The site on this C-type lectin domain-containing protein from Spirurina poses a mixed chemical problem. A target helix displays leucine and phenylalanine side chains beside charged residues, while neighbouring loops offer aromatic rings and polar backbone groups. A binder has to cover the greasy surface without stranding the polar groups it buries.

Target sequence: MLPSFSVCSADRCDEGWRYSPHSGKCYKFYPKDSSWALAEFKCFFNGGHHVSLHSVYDNQFARELAKGAKTIWLGNAQFGKSVDYVWTDHSPYNYESWPHGIRPPRISGRQCTKMNIVTGEWFQSCCKVPSPYICQKDARLGSQYDSHHQKLHNIVDNSNVPLS

Starting 90-residue minibinder: MDEAFEEFIKQFEEAFDDTEKFIEILAARIAAFGPGPKADKLKKALRKLAKALENGSSEEEIMYAFQEVAEFVDDDDLYIIIEFIRKRFQ

Modelled complex:
């Protein structure tokens, strides 16, 4: 977990985003409290999603990135009447960090997931109780970092929102 | 995710190219749970959001419009709205 991977983020990620060698993705911590849905939509505007976590290393990376916060949103939630948790980025649900390793039962009104930054453990929350969050998005390939940064900036400034 | 939710998602996908049909489907879901002035406000918020998206309005304006929708819609419906937007405008 050497800081050198964080130092390399400018080559792989836009300014203000941090590269993780564990996932190969870029991440940005947003310390302002937001609802889960508004945060996911904000992440969409930046070309990504809420953070998804697929290993203890991903979990620890998120804790370190959000150091100083009490909680963050995670990108998994229960939808409809399902008891299953799914990630908004459609990645496999192949890792979890619930207390005692026990996936909690479905509780109406608490379908979203937060992480306690101090412990790294996940817990259910009402999706409208505000929290800081982390957005993730794909890293760029190699020597494109300067062009990519300028391109994204120009697209946001000179074109319709990506939804068009 | 249960079969009822997946069927609901398919209905939104069928409205992929038709913003007014998307609004009708979502409003019908809300009417099933409690029609009235709240449903009317939701329809207005959805039209404002759709117009802002189609016109390429500023991020601030679109986020504000989305937040207005979010005040009237269950969390799982909000994700559906985001997924619809993502698929239509990618």
């Amino acid at each position: 977990m050497l800081p050198s991977f964080s130092v390399c983020s400018a080559d792989r990620c836009d300014e203000g985003w941090r590269y993780s060698p564990h996932s190969g993705k870029c991440y940005k911590f947003y310390p302002k409290d937001s609802s889960w849905a508004l945060a996911e939509f904000k992440c969409f505007f930046n070309g990504g999603h809420h953070v998804s976590l697929h290993s203890v290393y991903d979990n620890q990376f998120a804790r370190e990135l959000a150091k100083g916060a009490k909680t963050i949103w995670l990108g998994n939630a229960q939808f409809g009447k399902s008891v299953d948790y799914v990630w908004t980025d459609h990645s496999p649900y192949n890792y979890e960090s619930w207390p005692h390793g026990i996936r909690p039962p479905r509780i109406s009104g608490r379908q979203c997931t937060k992480m306690n930054i101090v412990t790294g453990e996940w817990f259910q929350s009402c999706c409208k109780v505000p929290s800081p969050y982390i957005c993730q998005k794909d890293a760029r390939l190699g020597s494109q970092y300067d062009s990519h940064h300028q391109k994204l900036h120009n697209i946001v400034d000179n074109s319709n929102v990506p939804l068009s | 995710m249960d079969e009822a939710f997946e069927e609901f998602i398919k209905q939104f996908e069928e409205a992929f190219d038709d913003t007014e049909k998307f609004i009708e489907i979502l409003a019908a879901r809300i009417a099933a749970f409690g029609p009235g002035p709240k449903a009317d406000k939701l329809k207005k918020a959805l039209r404002k959001l759709a117009k802002a998206l189609e016109n390429g309005s500023s991020e601030e304006e679109i986020m504000y419009a989305f937040q207005e929708v979010a005040e009237f819609v269950d969390d799982d419906d909000l994700y559906i709205i985001i997924e619809f937007i993502r698929k239509r405008f990618q």

All structures and binding outcomes here were computed, and none was measured in an assay. Each variant was built on the template, the best design up to that point.

## Variant 1

E59Y+M63K+I85V was predicted to bind far worse than the starting template. Binder E59 had formed a salt bridge with target K42, while M63 lay against target F41, K42 and F45, and I85 against target F41 and F44. The variant could not be placed reliably. Removing an acid while adding a lysine near target K42 may have turned attraction into repulsion.

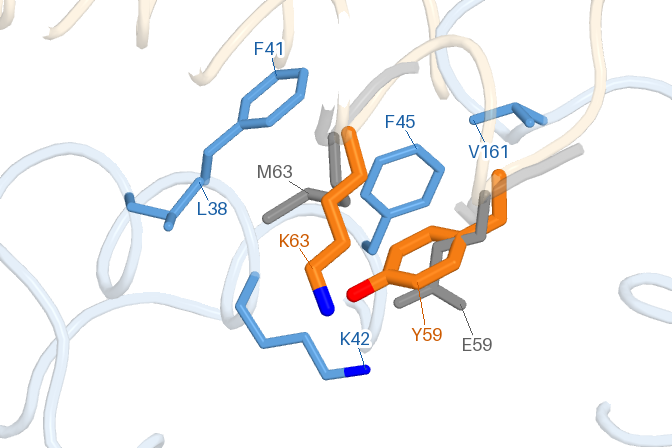
E59Y+M63K is overlaid on the template pose near target F41, K42 and F45, with old side chains gray, new ones orange and target residues blue. These views use one predicted model apiece and draw its polar contacts as dashes; only those that persist from model to model count as bonds in the text.

## Variant 2

F66Y+E83D+F89W was strongly disfavored by the calculation. In the template, F66 covered target L38 and F41, E83 hydrogen-bonded to target H90, and F89 had no persistent partner. No dependable complex emerged. A hydroxyl on a nonpolar patch, or an acid with shorter reach, could have contributed.

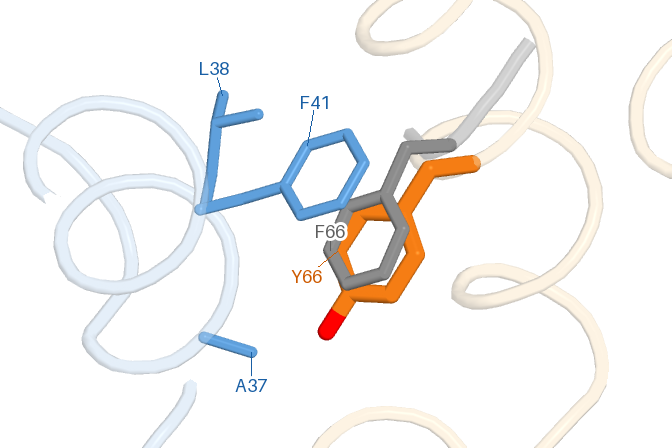
F66Y is shown with target A37, L38 and F41.

## Variant 3

Predicted affinity decreased with E83Q+R86F+Q90S. Binder Q83 kept the hydrogen bond to target H90, and S90 gained contact with target F44. Binder F86 still met target F44 and H49, but lacked the arginine's salt bridge to target E40 and hydrogen bond to the target G48 backbone.

The binder also shifted, separating its D76 from target F79 and breaking the bond from its Y79 to the target T88 backbone. The arginine's polar contacts may have helped hold the helix in register.

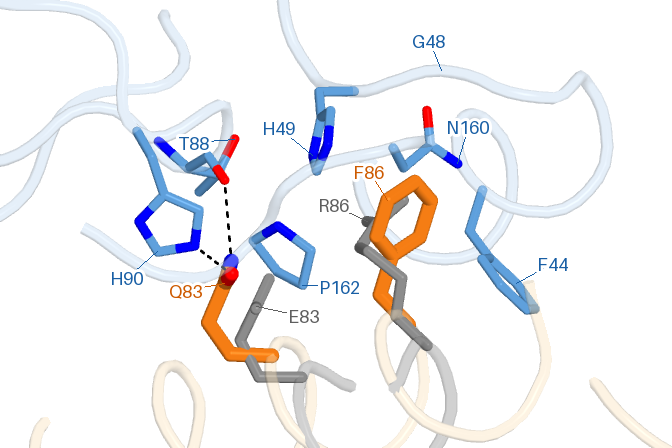
E83Q+R86F is shown with target F44, G48, H49 and H90.

## Variant 4

L53R+E71K+F89N was predicted to impair binding severely. None of the replaced residues had touched the target consistently, and the variant's placement was uncertain, so the contacts did not explain the loss.

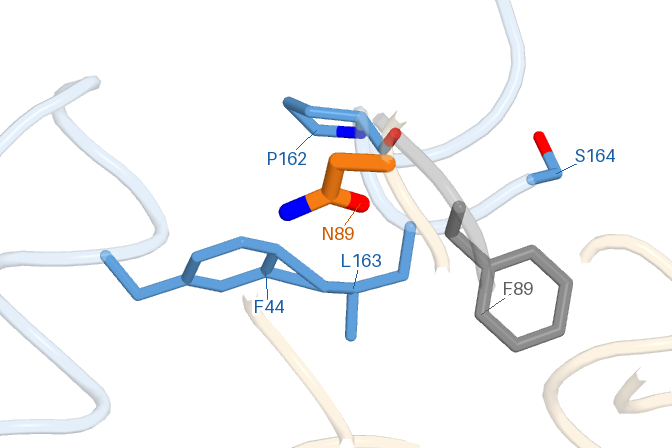
F89N is overlaid on the template pose near target F44, P162 and L163.

## Variant 5

With L53V+F66I+E71Q, predicted affinity fell sharply. Of these binder positions, only F66 had steadily engaged the target, at L38 and F41. Isoleucine may cover that patch less well than a flat ring, although there was no reliable model in which to check this.

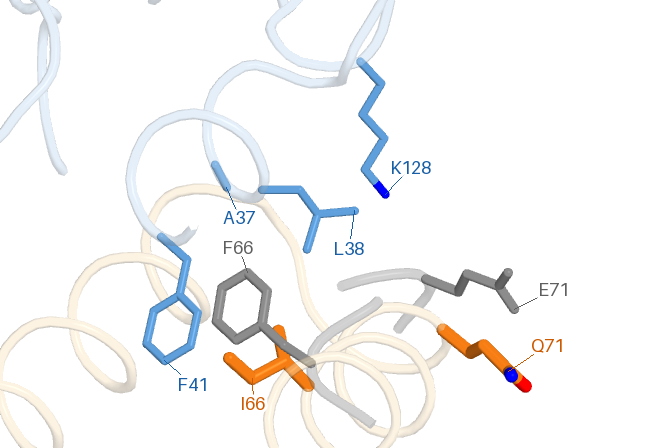
F66I+E71Q appears with target L38, F41 and K128.

## Variant 6

D75S+Y79F+I82G was predicted to bind much worse. Binder D75 had rested against target C127, and I82 against target E40 and F41. Binder Y79 had contacted target W36, F79 and T88, hydrogen-bonding to the backbone of the last. The new arrangement was unresolved, but phenylalanine lacks tyrosine's hydroxyl, and glycine both removes a side chain and tends to weaken helices.

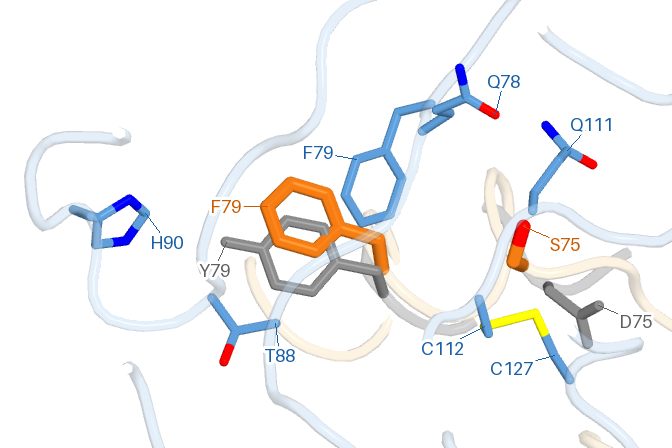
D75S+Y79F appears with target F79, T88, H90 and C127.

## Variant 7

The calculation heavily disfavored M63K+F66W+E83R. Binder M63 and F66 had shared target F41, and E83 had bonded to target H90. No trustworthy pose remained, possibly because charge and bulk had both been introduced over the hydrophobic patch.

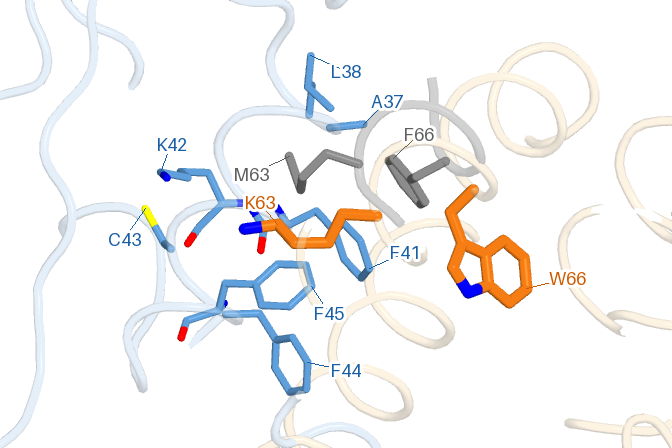
M63K+F66W is overlaid on the template pose beside target L38, F41, K42 and F45.

## Variant 8

F66S+D76N+F89L caused a large drop in predicted affinity. Binder D76 had touched target F79 and hydrogen-bonded to the target G80 backbone. Asparagine could in principle keep such a bond, whereas serine could hardly replace binder F66 over target L38 and F41. The complex was too uncertain to confirm either idea.

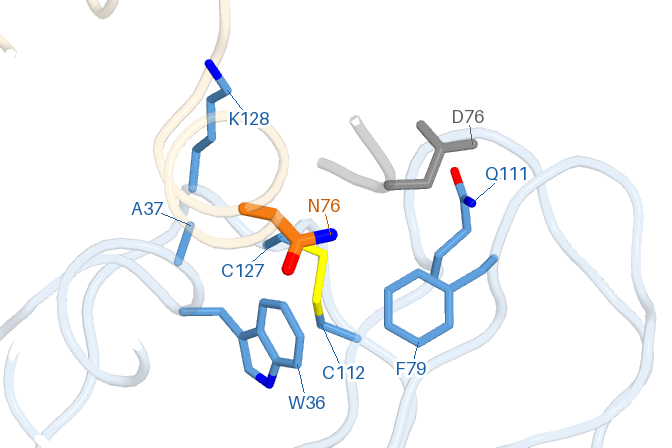
D76N is overlaid on the template pose near target W36, F79 and Q111.

## Variant 9

F89M alone was predicted to bind worse. Binder F89 had made no lasting target contact, yet its replacement left the binding mode undefined. The contacts offered no explanation, though the ring might support the binder's own fold.

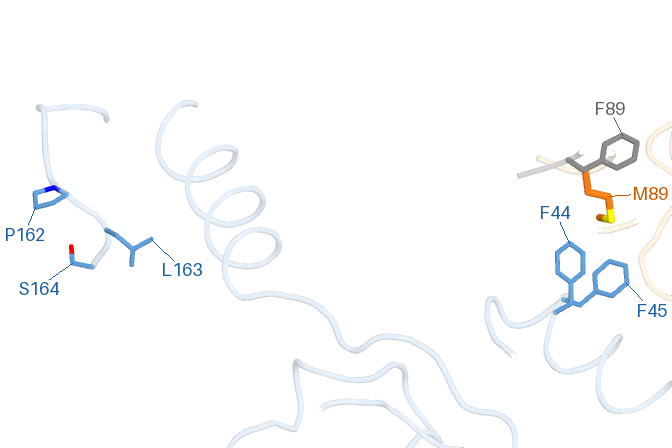
F89M is shown near target F44, F45 and L163.

## Variant 10

M63W+A70W+E83L was predicted to impair binding greatly. Binder M63 had lain over target F41, K42 and F45, while A70 only grazed target K128. The variant had no well-defined placement. The tryptophans may have crowded the interface, and leucine could not reproduce the hydrogen bond from binder E83 to target H90.

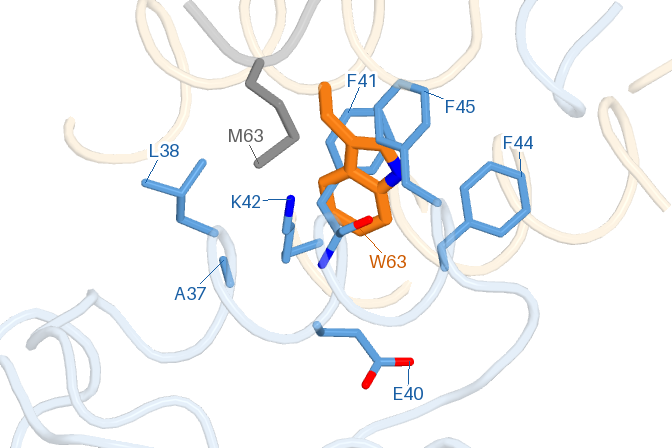
M63W is overlaid on the template pose beside target L38, F41, K42 and F45.

## Variant 11

Predicted affinity decreased steeply for M63K+Q67P+Y79Q. Binder M63 had contacted target F41 and its neighbours, Q67 target L38, and Y79 target W36, F79 and T88. New contacts could not be assigned. Proline probably disturbed the binder's fourth helix, while the other substitutions put polar groups against aromatic surfaces.

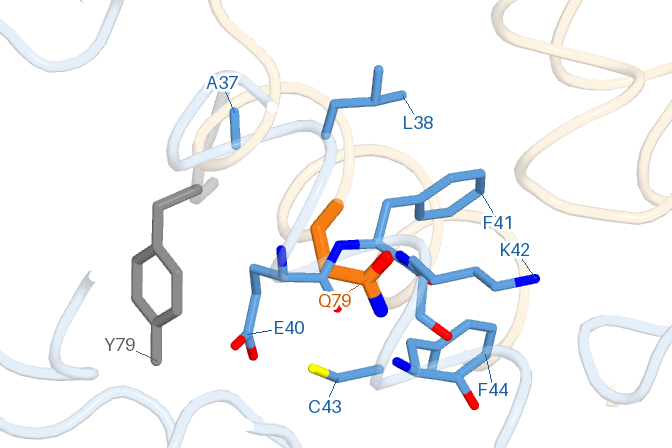
Y79Q is overlaid on the template pose with target A37, E40 and F41.

## Variant 12

L53I left predicted binding essentially unchanged and was not carried forward. Neither side chain engaged the target steadily. Elsewhere, binder I82 gained contact with target F44 while binder I62 lost target F45, changes that may have offset each other.

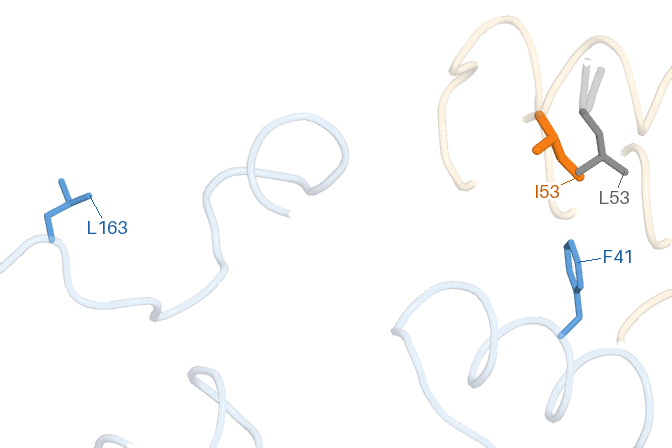
L53I is shown with target F41 and L163.

## Variant 13

F66W by itself was predicted to bind far worse. Binder F66 had fitted against target L38 and F41, and with tryptophan no credible complex was obtained. Aromatic character alone was apparently insufficient. A requirement for phenylalanine's size and shape would also fit the tyrosine, isoleucine and serine variants, though those carried other substitutions.

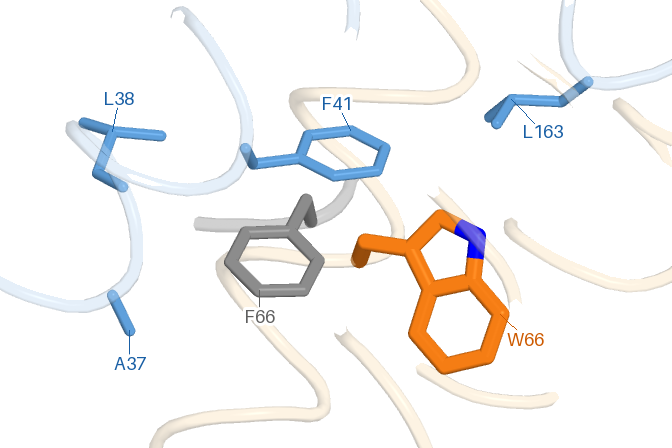
F66W is overlaid on the template pose beside target A37, L38 and F41.

## Variant 14

D76L+L78Y+E83V was strongly disfavored in the calculation. It removed the binder side chains that had hydrogen-bonded to target G80 and H90, and enlarged the one facing target A37. Lost polar anchors and crowding were both plausible causes, but the variant's position remained unsettled.

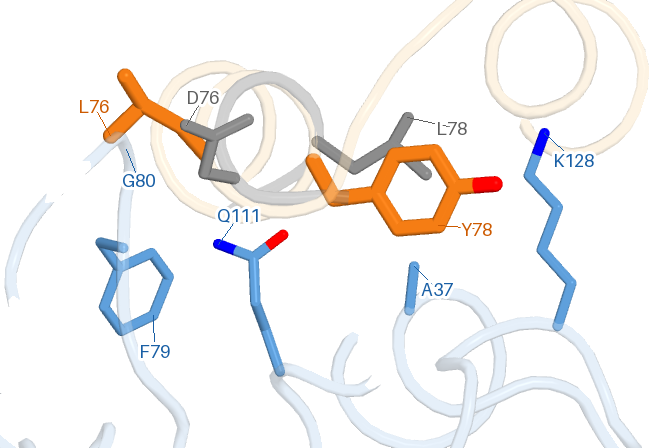
D76L+L78Y appears with target A37, F79 and G80.

## Variant 15

S57V+E59I+E83D was predicted to bind much worse. Binder S57 sat in a loop without a regular target partner. Replacing binder E59 removed the charge that paired with target K42, and D83 may have been too short to reach target H90. The modelled complex was unreliable.

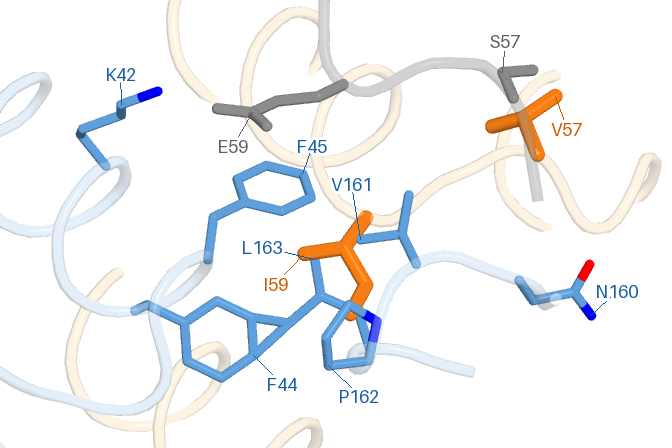
S57V+E59I is overlaid on the template pose near target K42, F44 and F45.

## Variant 16

D2P was predicted to improve binding, and this variant became the template. Binder D2, at the start of the first helix, had touched target K81, whereas P2 lay against target F79. Proline is well tolerated at the beginning of a helix, and its nonpolar ring may have suited the aromatic neighbour.

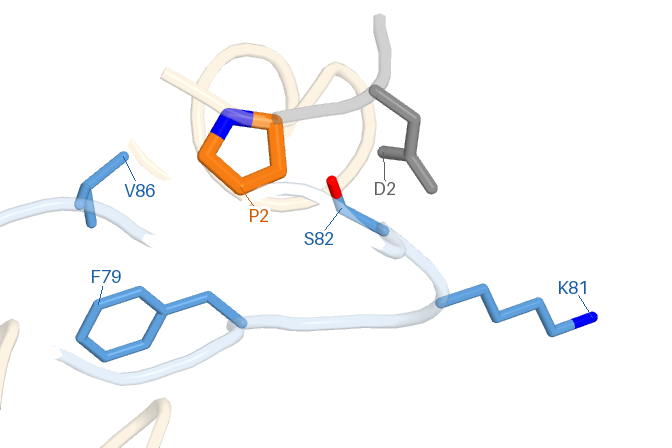
D2P is shown with target F79, K81 and V86.

## Variant 17

Predicted affinity increased with A4E+D77Q+L78A, and all three substitutions joined D2P in the template. Binder positions 4 and 77 had no stable target contact before or after. Binder L78 had rested on target A37, which A78 merely brushed. The contacts therefore did not explain the gain, though alanine's preference for helices could have helped.

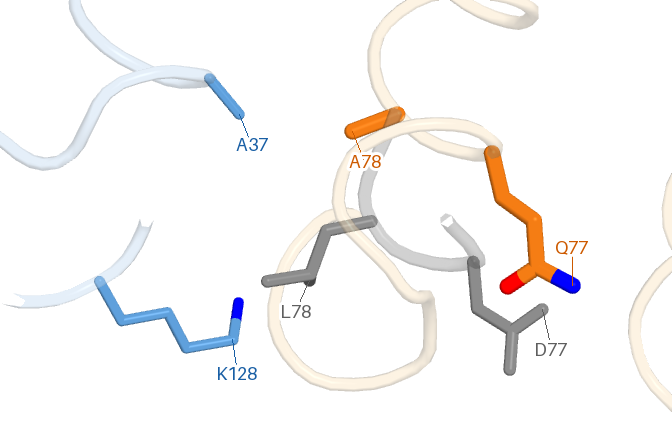
D77Q+L78A is shown with target A37 and K128.

## Variant 18

F5L+M63F+D75Y was predicted to bind far better and became the template. In the fifth helix, binder D75 had touched target C127 and formed a salt bridge with target K128. Y75 gave up that bridge but nestled against target W36, Q111, C112 and C127, hydrogen-bonding to target Q111 and the target Q78 backbone.

Binder M63 had contacted target F41 and K42 in the preceding template, whereas F63 covered target L38 and F41. Binder L5 grazed target H90, where F5 had lacked a steady contact, and binder Y79 gained target E40. Tyrosine's ring and hydroxyl seemed well matched to a partly polar pocket, but no substitution was tested alone.

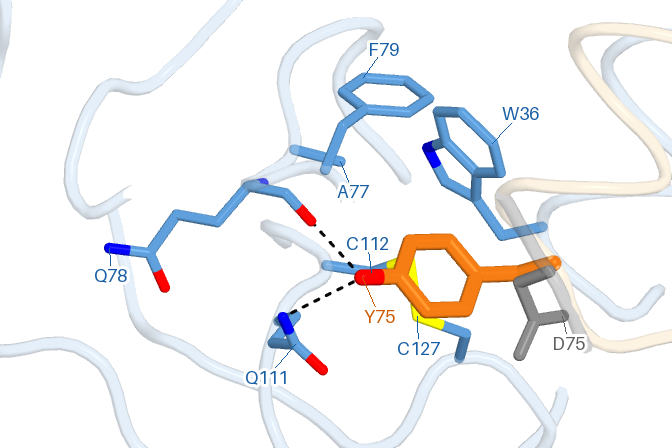
D75Y is shown with target W36, Q78, Q111, C112 and C127.

## What the predictions favor

The best design overall was variant 18, carrying D2P+A4E+F5L+M63F+D75Y+D77Q+L78A. It was predicted to bind far better than the start, with a confidently modelled interface in which binder P2 now lay against target H90.

Final sequence: MPEELEEFIKQFEEAFDDTEKFIEILAARIAAFGPGPKADKLKKALRKLAKALENGSSEEEIFYAFQEVAEFVDYDQAYIIIEFIRKRFQ

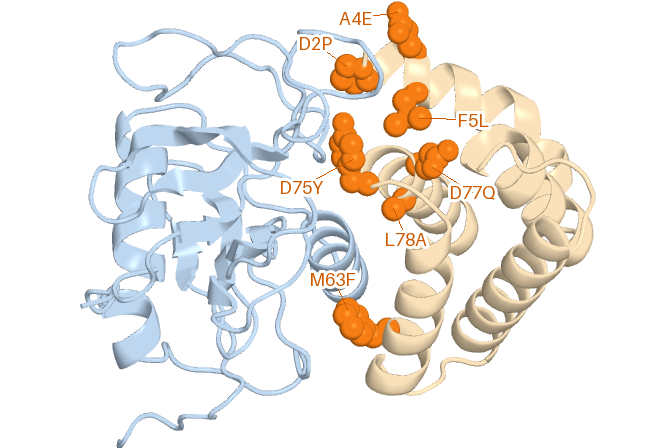
The final complex is shown with the target pale blue, the binder pale orange and side chains that differ from the start as orange spheres.

The predictions favor a hydrophobic face on the binder's fourth and fifth helices, with I62, F63, F66, I82 and I85 covering target L38, F41, F44 and F45. Beside it, they favor tyrosines at binder positions 75 and 79, combining ring contact at target W36 with hydrogen bonds to the target's loops. Polar residues complete the interface: binder E59 pairs with target K42, R86 with target E40, D76 with the target G80 backbone, and E83 with target H90. Proline is favored at binder position 2.

The clearest substitutions to avoid are F66W and F89M, each disfavored on its own. Evidence from combined substitutions also argues, less firmly, against other replacements of binder F66, lysine or tryptophan at binder position 63, proline or glycine within the interface helices, and loss of the salt bridges to target E40 and K42.